# Substitutions in an antibody Fv against a Streptomyces HEAT repeat protein

The target is a HEAT repeat domain-containing protein from Streptomyces.

Target sequence: MTSNAGTEPRTDRTGPDRSASMRDAVSDSWSVRAAAGRRLAADAEVPEVAVVLGRLLLDAHNTFVTRETAEALLLRGDVPGLRLVLAALATADAQSGDQIQSAILNVCEQSREDIERLSELAAALVPDRDAGVREEARGLLGPGR

Starting Fv, numbered sequentially along each chain: VH: QVQLQESGAEVMKPGASVKISCKATGYTSKHAATEWMKQRPGGGLEYIGEIYADIGFIYYNEKFKGKATFTADTSSNTAYMQLSSLTSEDSAVYYCARTSALGGYWGQGTTLTVSS VL: DIELTQSPATLSVTPGDSVSLSCRASQSVHLSLHWYQQKSHEPPRLLIKYASQLLSGIPSRFSGSGSGTDFTLSINSVETEDFGMYFCGQTKGATKTFGGGTKLEIK

The predicted pose of the binder on its target:
């Protein structure tokens, strides 16, 4: 009886991989925290993961963690990923905010197609119940630009 | 090559209402807001608010609530701003703007003169 | 509302001079500060978005810097077409606001 484990998608990521990434998210090593942010982004819709991603987006010690986490969330190409990024941006200090906005430019504004996709995602967030998310979404859609 | 064409200059009596139009032609993102700004002679710019016609969301600067009312006609790609209960303080140039991925586009301005 | 204070109100310069215009926000706007040029009888035109990102077609003598509350627009070697009004504007707050402007005029 042979195993087909090499062709099975995704089942490995829900148990041990998530638990390890959640532990890595509080590591003293910024590179370990950044890698956790990249891996956890796939599970952004899970409430406990979303809380951890929010903290990594506003990492107290290294804005590289902020940048890597934001880019991974934006690479999802969906509203849940963008929402977490904008929620963090709404409360970010100057340096974290700079990195989050740079991540948006780098991932979401490199072509006309990218920008049209970003506009579609941000429009879904204009009526969001959180004031910070609404204000940041409106900012992406552009008054004063 | 987005172009915004505003309606022409208006001379109005105090107490009247006026409706300024802003028609977009060329490529436009349907998700971009139409913004409205006021500029008095020699003065700076004031943001009045914005409308996202596609999703029906409107934001007014508190200073202009009750003064300005936004509507839009998506089939003709035209936004409107109505100013009510006009006074001499409403005399200004009014701009519409639409921002998109390709940069910001402003209308040419509509001059409103309110005089007796 | 987030207030933007521009200084100086007027700059009188000779073509070829280099200048810096200041914009200060009453609270942090991160990078959400933009610069506009307005010539007589024209609508404003966006020059720089997000503090430092020059729009396509804007001459490279224009540059922007800053973040948070203190922002600068610089023009290296002013040319005659550069005279006019310059505004900063912010999109961080729910109500977007503009500075009072700096007039750049020929000496």
């Amino acid at each position: 009886m042979t195993s087909n484990a090499g062709t099975e998608p995704r089942t490995d990521r829900t148990g041990p991989d998530r638990s390890a990434s959640m532990r890595d998210a509080v590591s003293d090593s910024w590179s370990v925290r950044a890698a956790a942010g990249r891996r956890l982004a796939a599970d952004a819709e899970v409430p406990e993961v979303a809380v951890v991603l929010g903290r990594l987006l506003l990492d107290a010690h290294n804005t590289f963690v902020t940048r890597e986490t934001a880019e991974a969330l934006l690479l999802r190409g969906d509203v849940p990923g963008l929402r977490l990024v904008l929620a963090a941006l709404a409360t970010a200090d100057a340096q974290s905010g700079d990195q989050i906005q740079s991540a948006i430019l780098n991932v979401c504004e490199q072509s006309r197609e990218d920008i049209e996709r970003l506009s579609e995602l941000a429009a879904a967030l204009v009526p969001d119940r959180d004031a910070g998310v609404r204000e940041e979404a409106r900012g992406l859609l552009g008054p004063g630009r | 090559q987005v172009q915004l064409q505003e309606s022409g200059a208006e001379v109005m009596k105090p107490g009247a209402s006026v409706k300024i139009s802003c028609k977009a032609t060329g490529y436009t993102s349907k998700h971009a807001a139409t913004e409205w700004m006021k500029q008095r002679p020699g003065g700076g710019l004031e943001y009045i608010g914005e409308i996202y016609a596609d999703i029906g969301f409107i934001y007014y600067n508190e200073k202009f609530k009750g003064k300005a009312t936004f509507t839009a006609d998506t089939s003709s790609n035209t936004a409107y701003m109505q100013l009510s209960s006009l006074t001499s303080e409403d005399s200004a140039v009014y701009y519409c703007a639409r921002t998109s991925a390709l940069g910001g586009y402003w209308g040419q301005g509509t001059t409103l003169t309110v005089s007796s | 509302d987030i207030e933007l204070t521009q200084s100086p109100a007027t700059l009188s310069v000779t073509p070829g001079d280099s200048v810096s215009l200041s914009c200060r926000a009453s609270q942090s706007v991160h990078l959400s500060l933009h610069w506009y040029q307005q010539k007589s009888h024209e609508p404003p035109r966006l020059l720089i978005k997000y503090a430092s990102q020059l729009l396509s077609g804007i001459p490279s003598r224009f540059s922007g810097s800053g973040s948070g509350t203190d922002f600068t627009l610089s023009i290296n070697s002013v040319e005659t077409e550069d005279f006019g009004m310059y505004f900063c504007g912010q999109t961080k707050g729910a109500t977007k606001t503009f500075g009072g402007g700096t007039k750049l005029e020929i000496k």

Every structure and binding effect described here is a computational prediction, not a measurement.

## Trial 1: VH H31N

Q: VH H31, in CDR-H1, rests against target A123. What happens when it becomes asparagine?

A: The result is a large predicted loss, and the variant has no reliable bound model. The smaller amide may cover the alanine less well than the ring does, but without new contacts to inspect, that is only a guess. The starting design remains the running best.

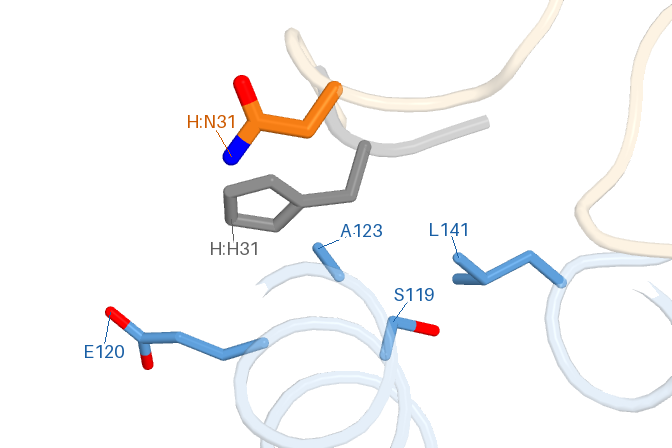
VH H31N is overlaid on the starting pose near target S119, E120, A123 and L141, with the old side chain gray, the new one orange and target residues blue. These views use one predicted model apiece and draw its polar contacts as dashes; the text counts only contacts that most of the models share.

## Trial 2: VL S32L

Q: VL S32, in CDR-L1, hydrogen-bonds to target Q101. How does leucine fare here?

A: It makes a much poorer predicted binder, whose placement on the target is uncertain. Leucine has no hydroxyl to offer the glutamine and needs more room, so it probably trades a polar contact for crowding.

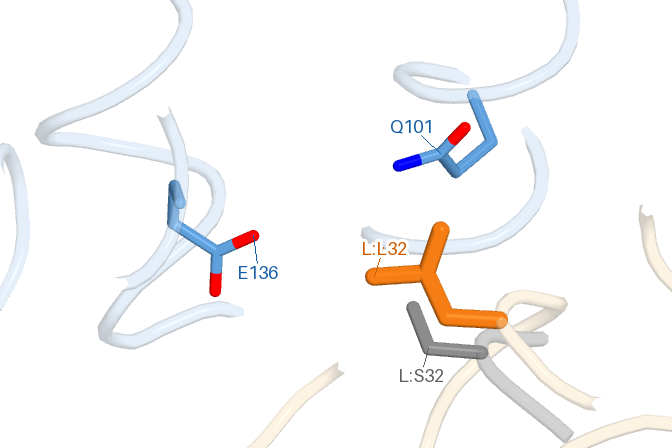
VL S32L is shown with target Q101 and E136.

## Trial 3: VL H30Y

Q: In the same loop, VL H30 lies against target A94 and G97. What does tyrosine do in its place?

A: Predicted binding falls sharply, and no dependable pose emerges. Alanine and glycine let a partner come close to the helix backbone, and the longer tyrosine may not fit at that distance.

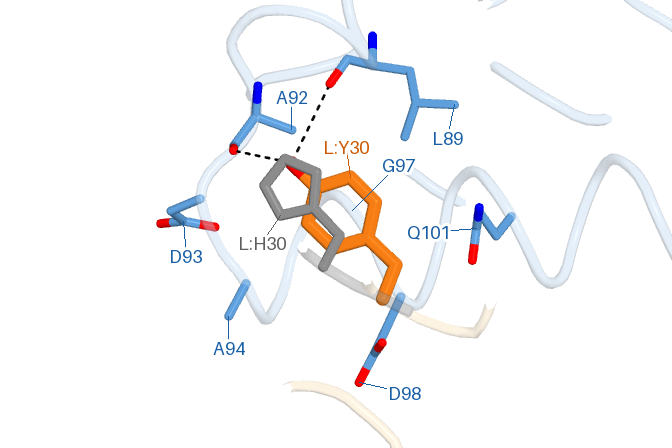
VL H30Y appears among target residues including D93, A94, G97 and D98.

## Trial 4: VH I55D

Q: VH I55, in CDR-H2, contacts target V126. What follows from substituting aspartate?

A: A large predicted loss follows, with the bound arrangement unresolved. The likely cost is a charge placed against a hydrophobic valine, which cannot replace the water a carboxylate gives up.

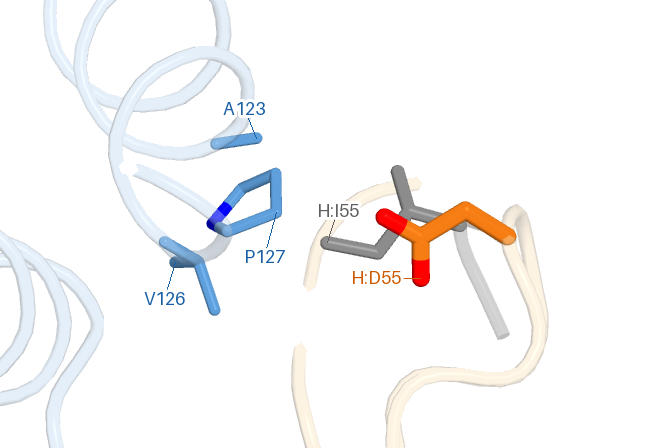
VH I55D is overlaid on the starting pose beside target A123, V126 and P127.

## Trial 5: VL K49W and VL T91K

Q: Framework residue VL K49 grazes target E109, while VL T91, in CDR-L3, just reaches target G139 and P143. What if they become tryptophan and lysine, respectively?

A: The pair gives a poorer predicted binder, without a trustworthy pose. A long, charged lysine may be awkward beside the target's glycine and proline, but this trial cannot assign the loss to either substitution.

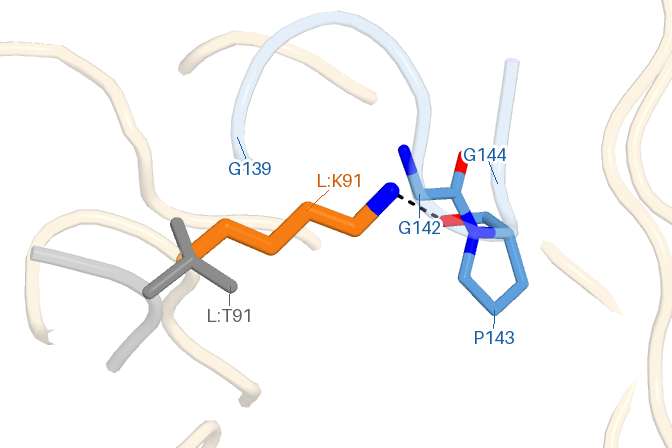
VL T91K is shown with target G139, G142, P143 and G144.

## Trial 6: VL L31F

Q: VL L31, in CDR-L1, leans on target Q101 and hydrogen-bonds to it through its own backbone. How does phenylalanine compare?

A: It brings a large predicted loss, and the complex cannot be modelled with confidence. Phenylalanine has the same backbone groups, but its rigid ring may push the loop away from the glutamine.

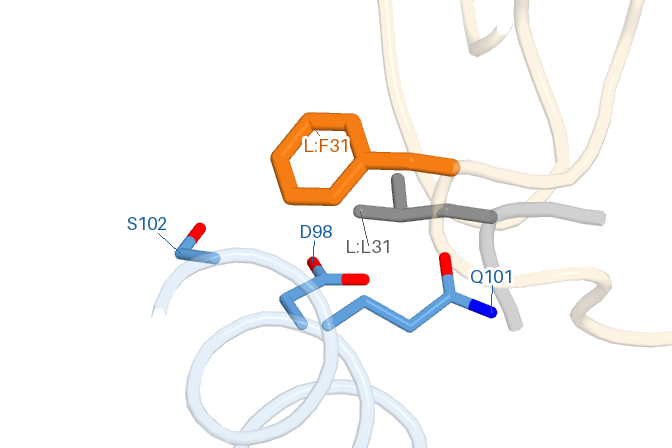
VL L31F appears beside target D98, Q101 and S102.

## Trial 7: VH H31L and VL K96M

Q: VH H31 touches target A123, and VL K96, in CDR-L3, touches target P143. What comes of leucine at the first position and methionine at the second?

A: This variant is a far poorer predicted binder, with no reliable contacts to read. Both substitutions remove polar groups that may help position their loops, though their effects cannot be separated.

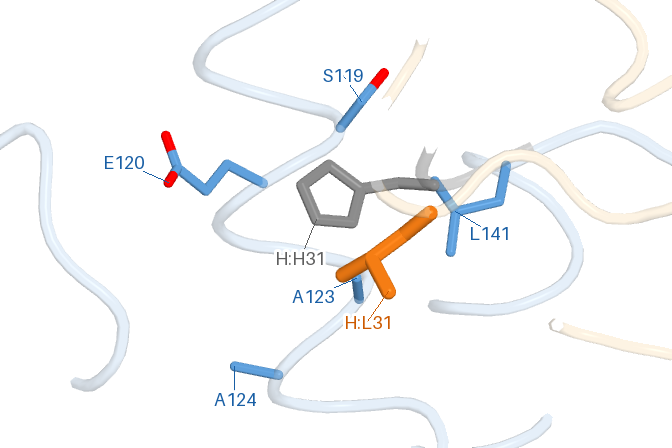
VH H31L is overlaid on the starting pose near target S119, E120, A123, A124 and L141.

## Trial 8: VH A101K

Q: VH A101, in CDR-H3, sits against target I115. What does lysine change?

A: Predicted binding is about the same, so the substitution is not kept. VH K101 forms a salt bridge with target E109, hydrogen-bonds to the backbone of target L140, and lies along target I115, L118 and P143. VH E35 gains a salt bridge with target R145, and VH L102 reaches target I115.

However, VH E35, VH T99 and VL K96 all lose their packing against target P143. These losses, with the cost of partly burying a charge, plausibly cancel the new contacts.

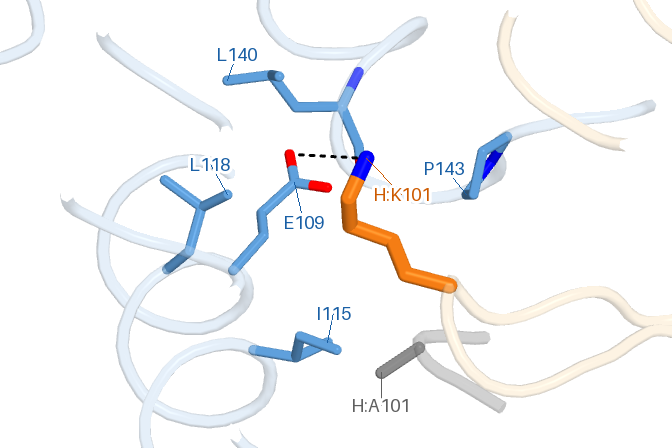
VH A101K is shown with target E109, I115, L118, L140 and P143.

## Trial 9: VH Y52N

Q: VH Y52, in CDR-H2, contacts target V126, R138 and L141. What is the effect of asparagine?

A: The predicted loss is large and leaves the pose in doubt. A tyrosine ring can span hydrophobic side chains and the stem of an arginine, whereas a short amide probably leaves that surface uncovered.

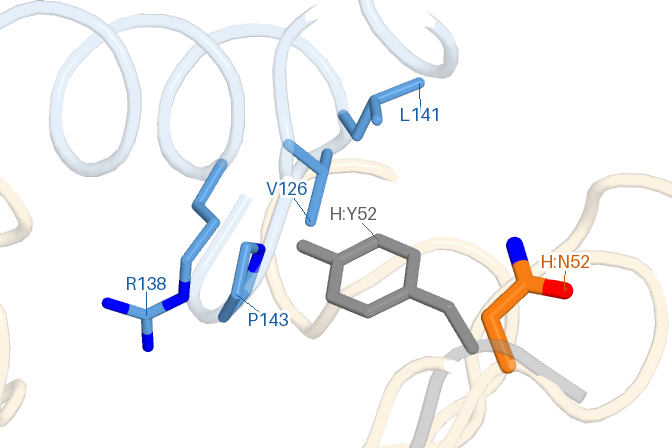
VH Y52N is overlaid on the starting pose with target V126, R138, L141 and P143.

## Trial 10: VH H31N and VH G103D

Q: VH H31 meets target A123, and VH G103, in CDR-H3, only brushes target R145. What happens with asparagine and aspartate, respectively?

A: The pair is a predicted gain and becomes the running best. VH N31 still meets target A123, while VH D103 makes only glancing contact with target G144 and R145. The backbone of VL S32 gains a hydrogen bond to target Q101, and VH E35 and VL K96 no longer press on target P143.

Since VH H31N alone is a large predicted loss, VH G103D makes the difference in this background, although it is never tried alone. Its charge may suit the nearby arginine, or replacing glycine may steady the loop. No salt bridge appears there, and the contacts do not really explain the reversal.

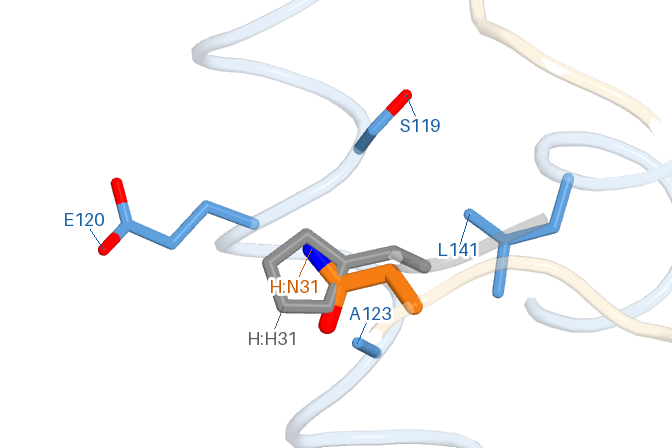
VH H31N appears with target S119, E120, A123 and L141.

## Trial 11: VH I55M and VL L31Y

Q: In the running best, VH I55 touches target A123 and P127. VL L31 touches target Q101 and S102, keeping its backbone hydrogen bond to the glutamine. How do methionine and tyrosine, respectively, fare?

A: Together they make a much poorer predicted binder, with no convincing pose. Phenylalanine at VL 31 also gives a large predicted loss, which suggests that aromatic rings fit badly there, but the methionine may contribute too.

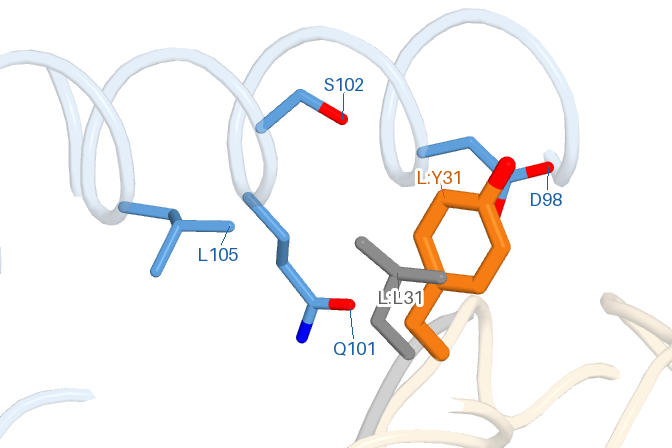
VL L31Y is shown beside target D98, Q101, S102 and L105.

## Trial 12: VL K49W

Q: VL K49 now skims target I115, P143 and G144. What does tryptophan do as the only substitution?

A: It yields a better predicted binder and is carried forward. VL W49 lies against target L105, E109, I115 and R145, so the broad indole probably fills space that lysine hardly uses. Elsewhere, VH E35, F57 and T99 pick up target P143, P127 and L141, respectively, while VH Y52 lets go of target R138 and VL Y50 of target L105.

This casts suspicion on VL T91K in trial 5, though the VH background also differs.

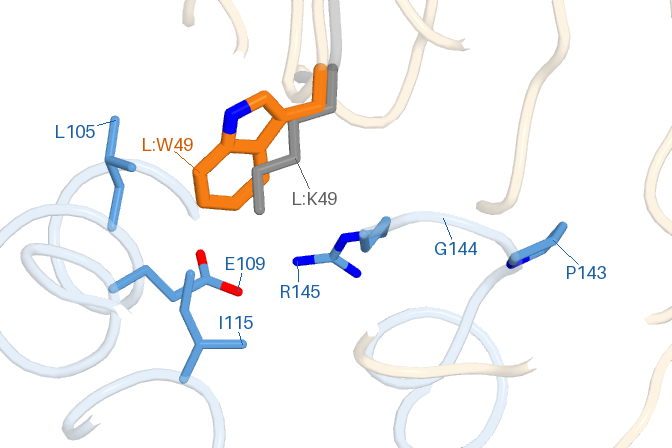
VL K49W appears among target L105, E109, I115, P143, G144 and R145.

## Trial 13: VH T99V

Q: VH T99, in CDR-H3, rests on target L141 and G142. What happens when valine replaces its hydroxyl with a methyl group?

A: The exchange brings a predicted gain and joins the running best. VH V99 settles against target P143. VH Y52 regains target R138, and VH I55 regains target A123 and P127. Meanwhile VH E35 leaves target P143, VH F57 leaves target P127, and VH S100 loses a hydrogen bond to target S119.

The threonine hydrogen-bonds to the backbone of target L141 in the starting design, but that bond is already absent before this trial. A nonpolar side chain of similar shape probably suits the proline better.

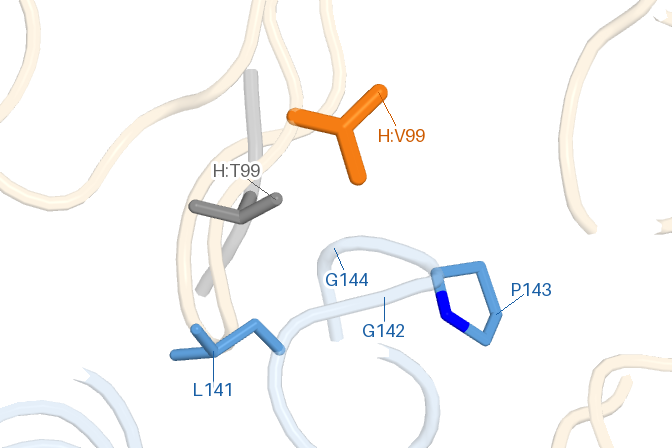
VH T99V is shown with target L141, G142, P143 and G144.

## Trial 14: VH Y59F

Q: VH Y59, in CDR-H2, lies against target R138. What does phenylalanine change?

A: Predicted binding is essentially unchanged, and the running best keeps tyrosine. VH F59 contacts the same arginine, suggesting that the ring matters more than the hydroxyl.

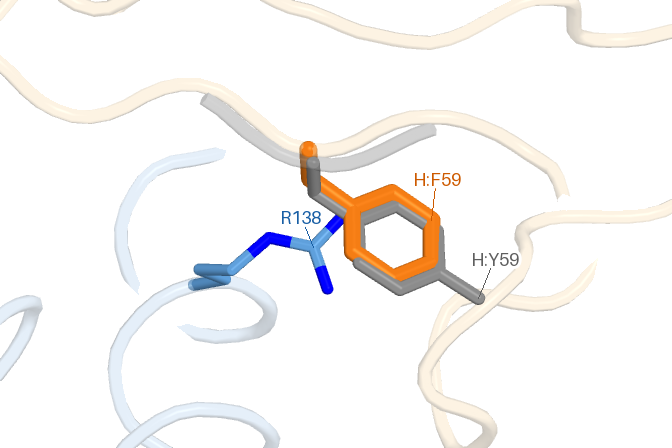
VH Y59F appears next to target R138.

## The resulting design

The overall best is the design from trial 13, carrying VH H31N, VH T99V, VH G103D and VL K49W. It is a far better predicted binder than the start, and its interface is modelled with confidence.

Final sequence: VH: QVQLQESGAEVMKPGASVKISCKATGYTSKNAATEWMKQRPGGGLEYIGEIYADIGFIYYNEKFKGKATFTADTSSNTAYMQLSSLTSEDSAVYYCARVSALDGYWGQGTTLTVSS VL: DIELTQSPATLSVTPGDSVSLSCRASQSVHLSLHWYQQKSHEPPRLLIWYASQLLSGIPSRFSGSGSGTDFTLSINSVETEDFGMYFCGQTKGATKTFGGGTKLEIK

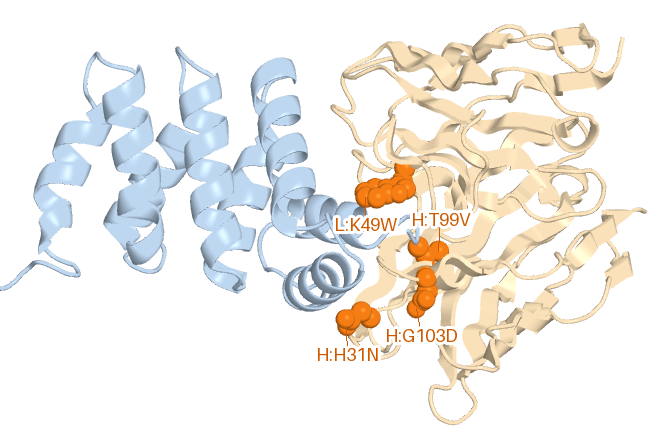
The whole final complex shows the target in pale blue and the binder in pale orange, with side chains that differ from the start as orange spheres.

## What this target wants from a binder

Around target V126, R138 and L141, the predictions favor aromatic and hydrophobic side chains in CDR-H2, notably VH Y52 and I55, with F57 alongside and either tyrosine or phenylalanine at VH 59. Target R138 also takes a salt bridge from VH E50 and hydrogen bonds from VH Y47 and the VL A94 backbone, while VL K92 pairs with target E136. No trial tests these polar contacts.

Along the target helix bearing A94, G97 and Q101, the predictions favor keeping VL H30, L31 and S32. They also favor a broad tryptophan at VL 49, facing target L105, E109 and R145, and a compact, nonpolar valine at VH 99, against target P143. VH N31 is favored only together with VH D103.

The substitutions to avoid, by these predictions, are bulkier side chains at VL 30 to 32 and short polar or charged ones at VH 52 and 55. Extra contacts alone, as with lysine at VH 101, need not bring a predicted gain when others are lost in exchange.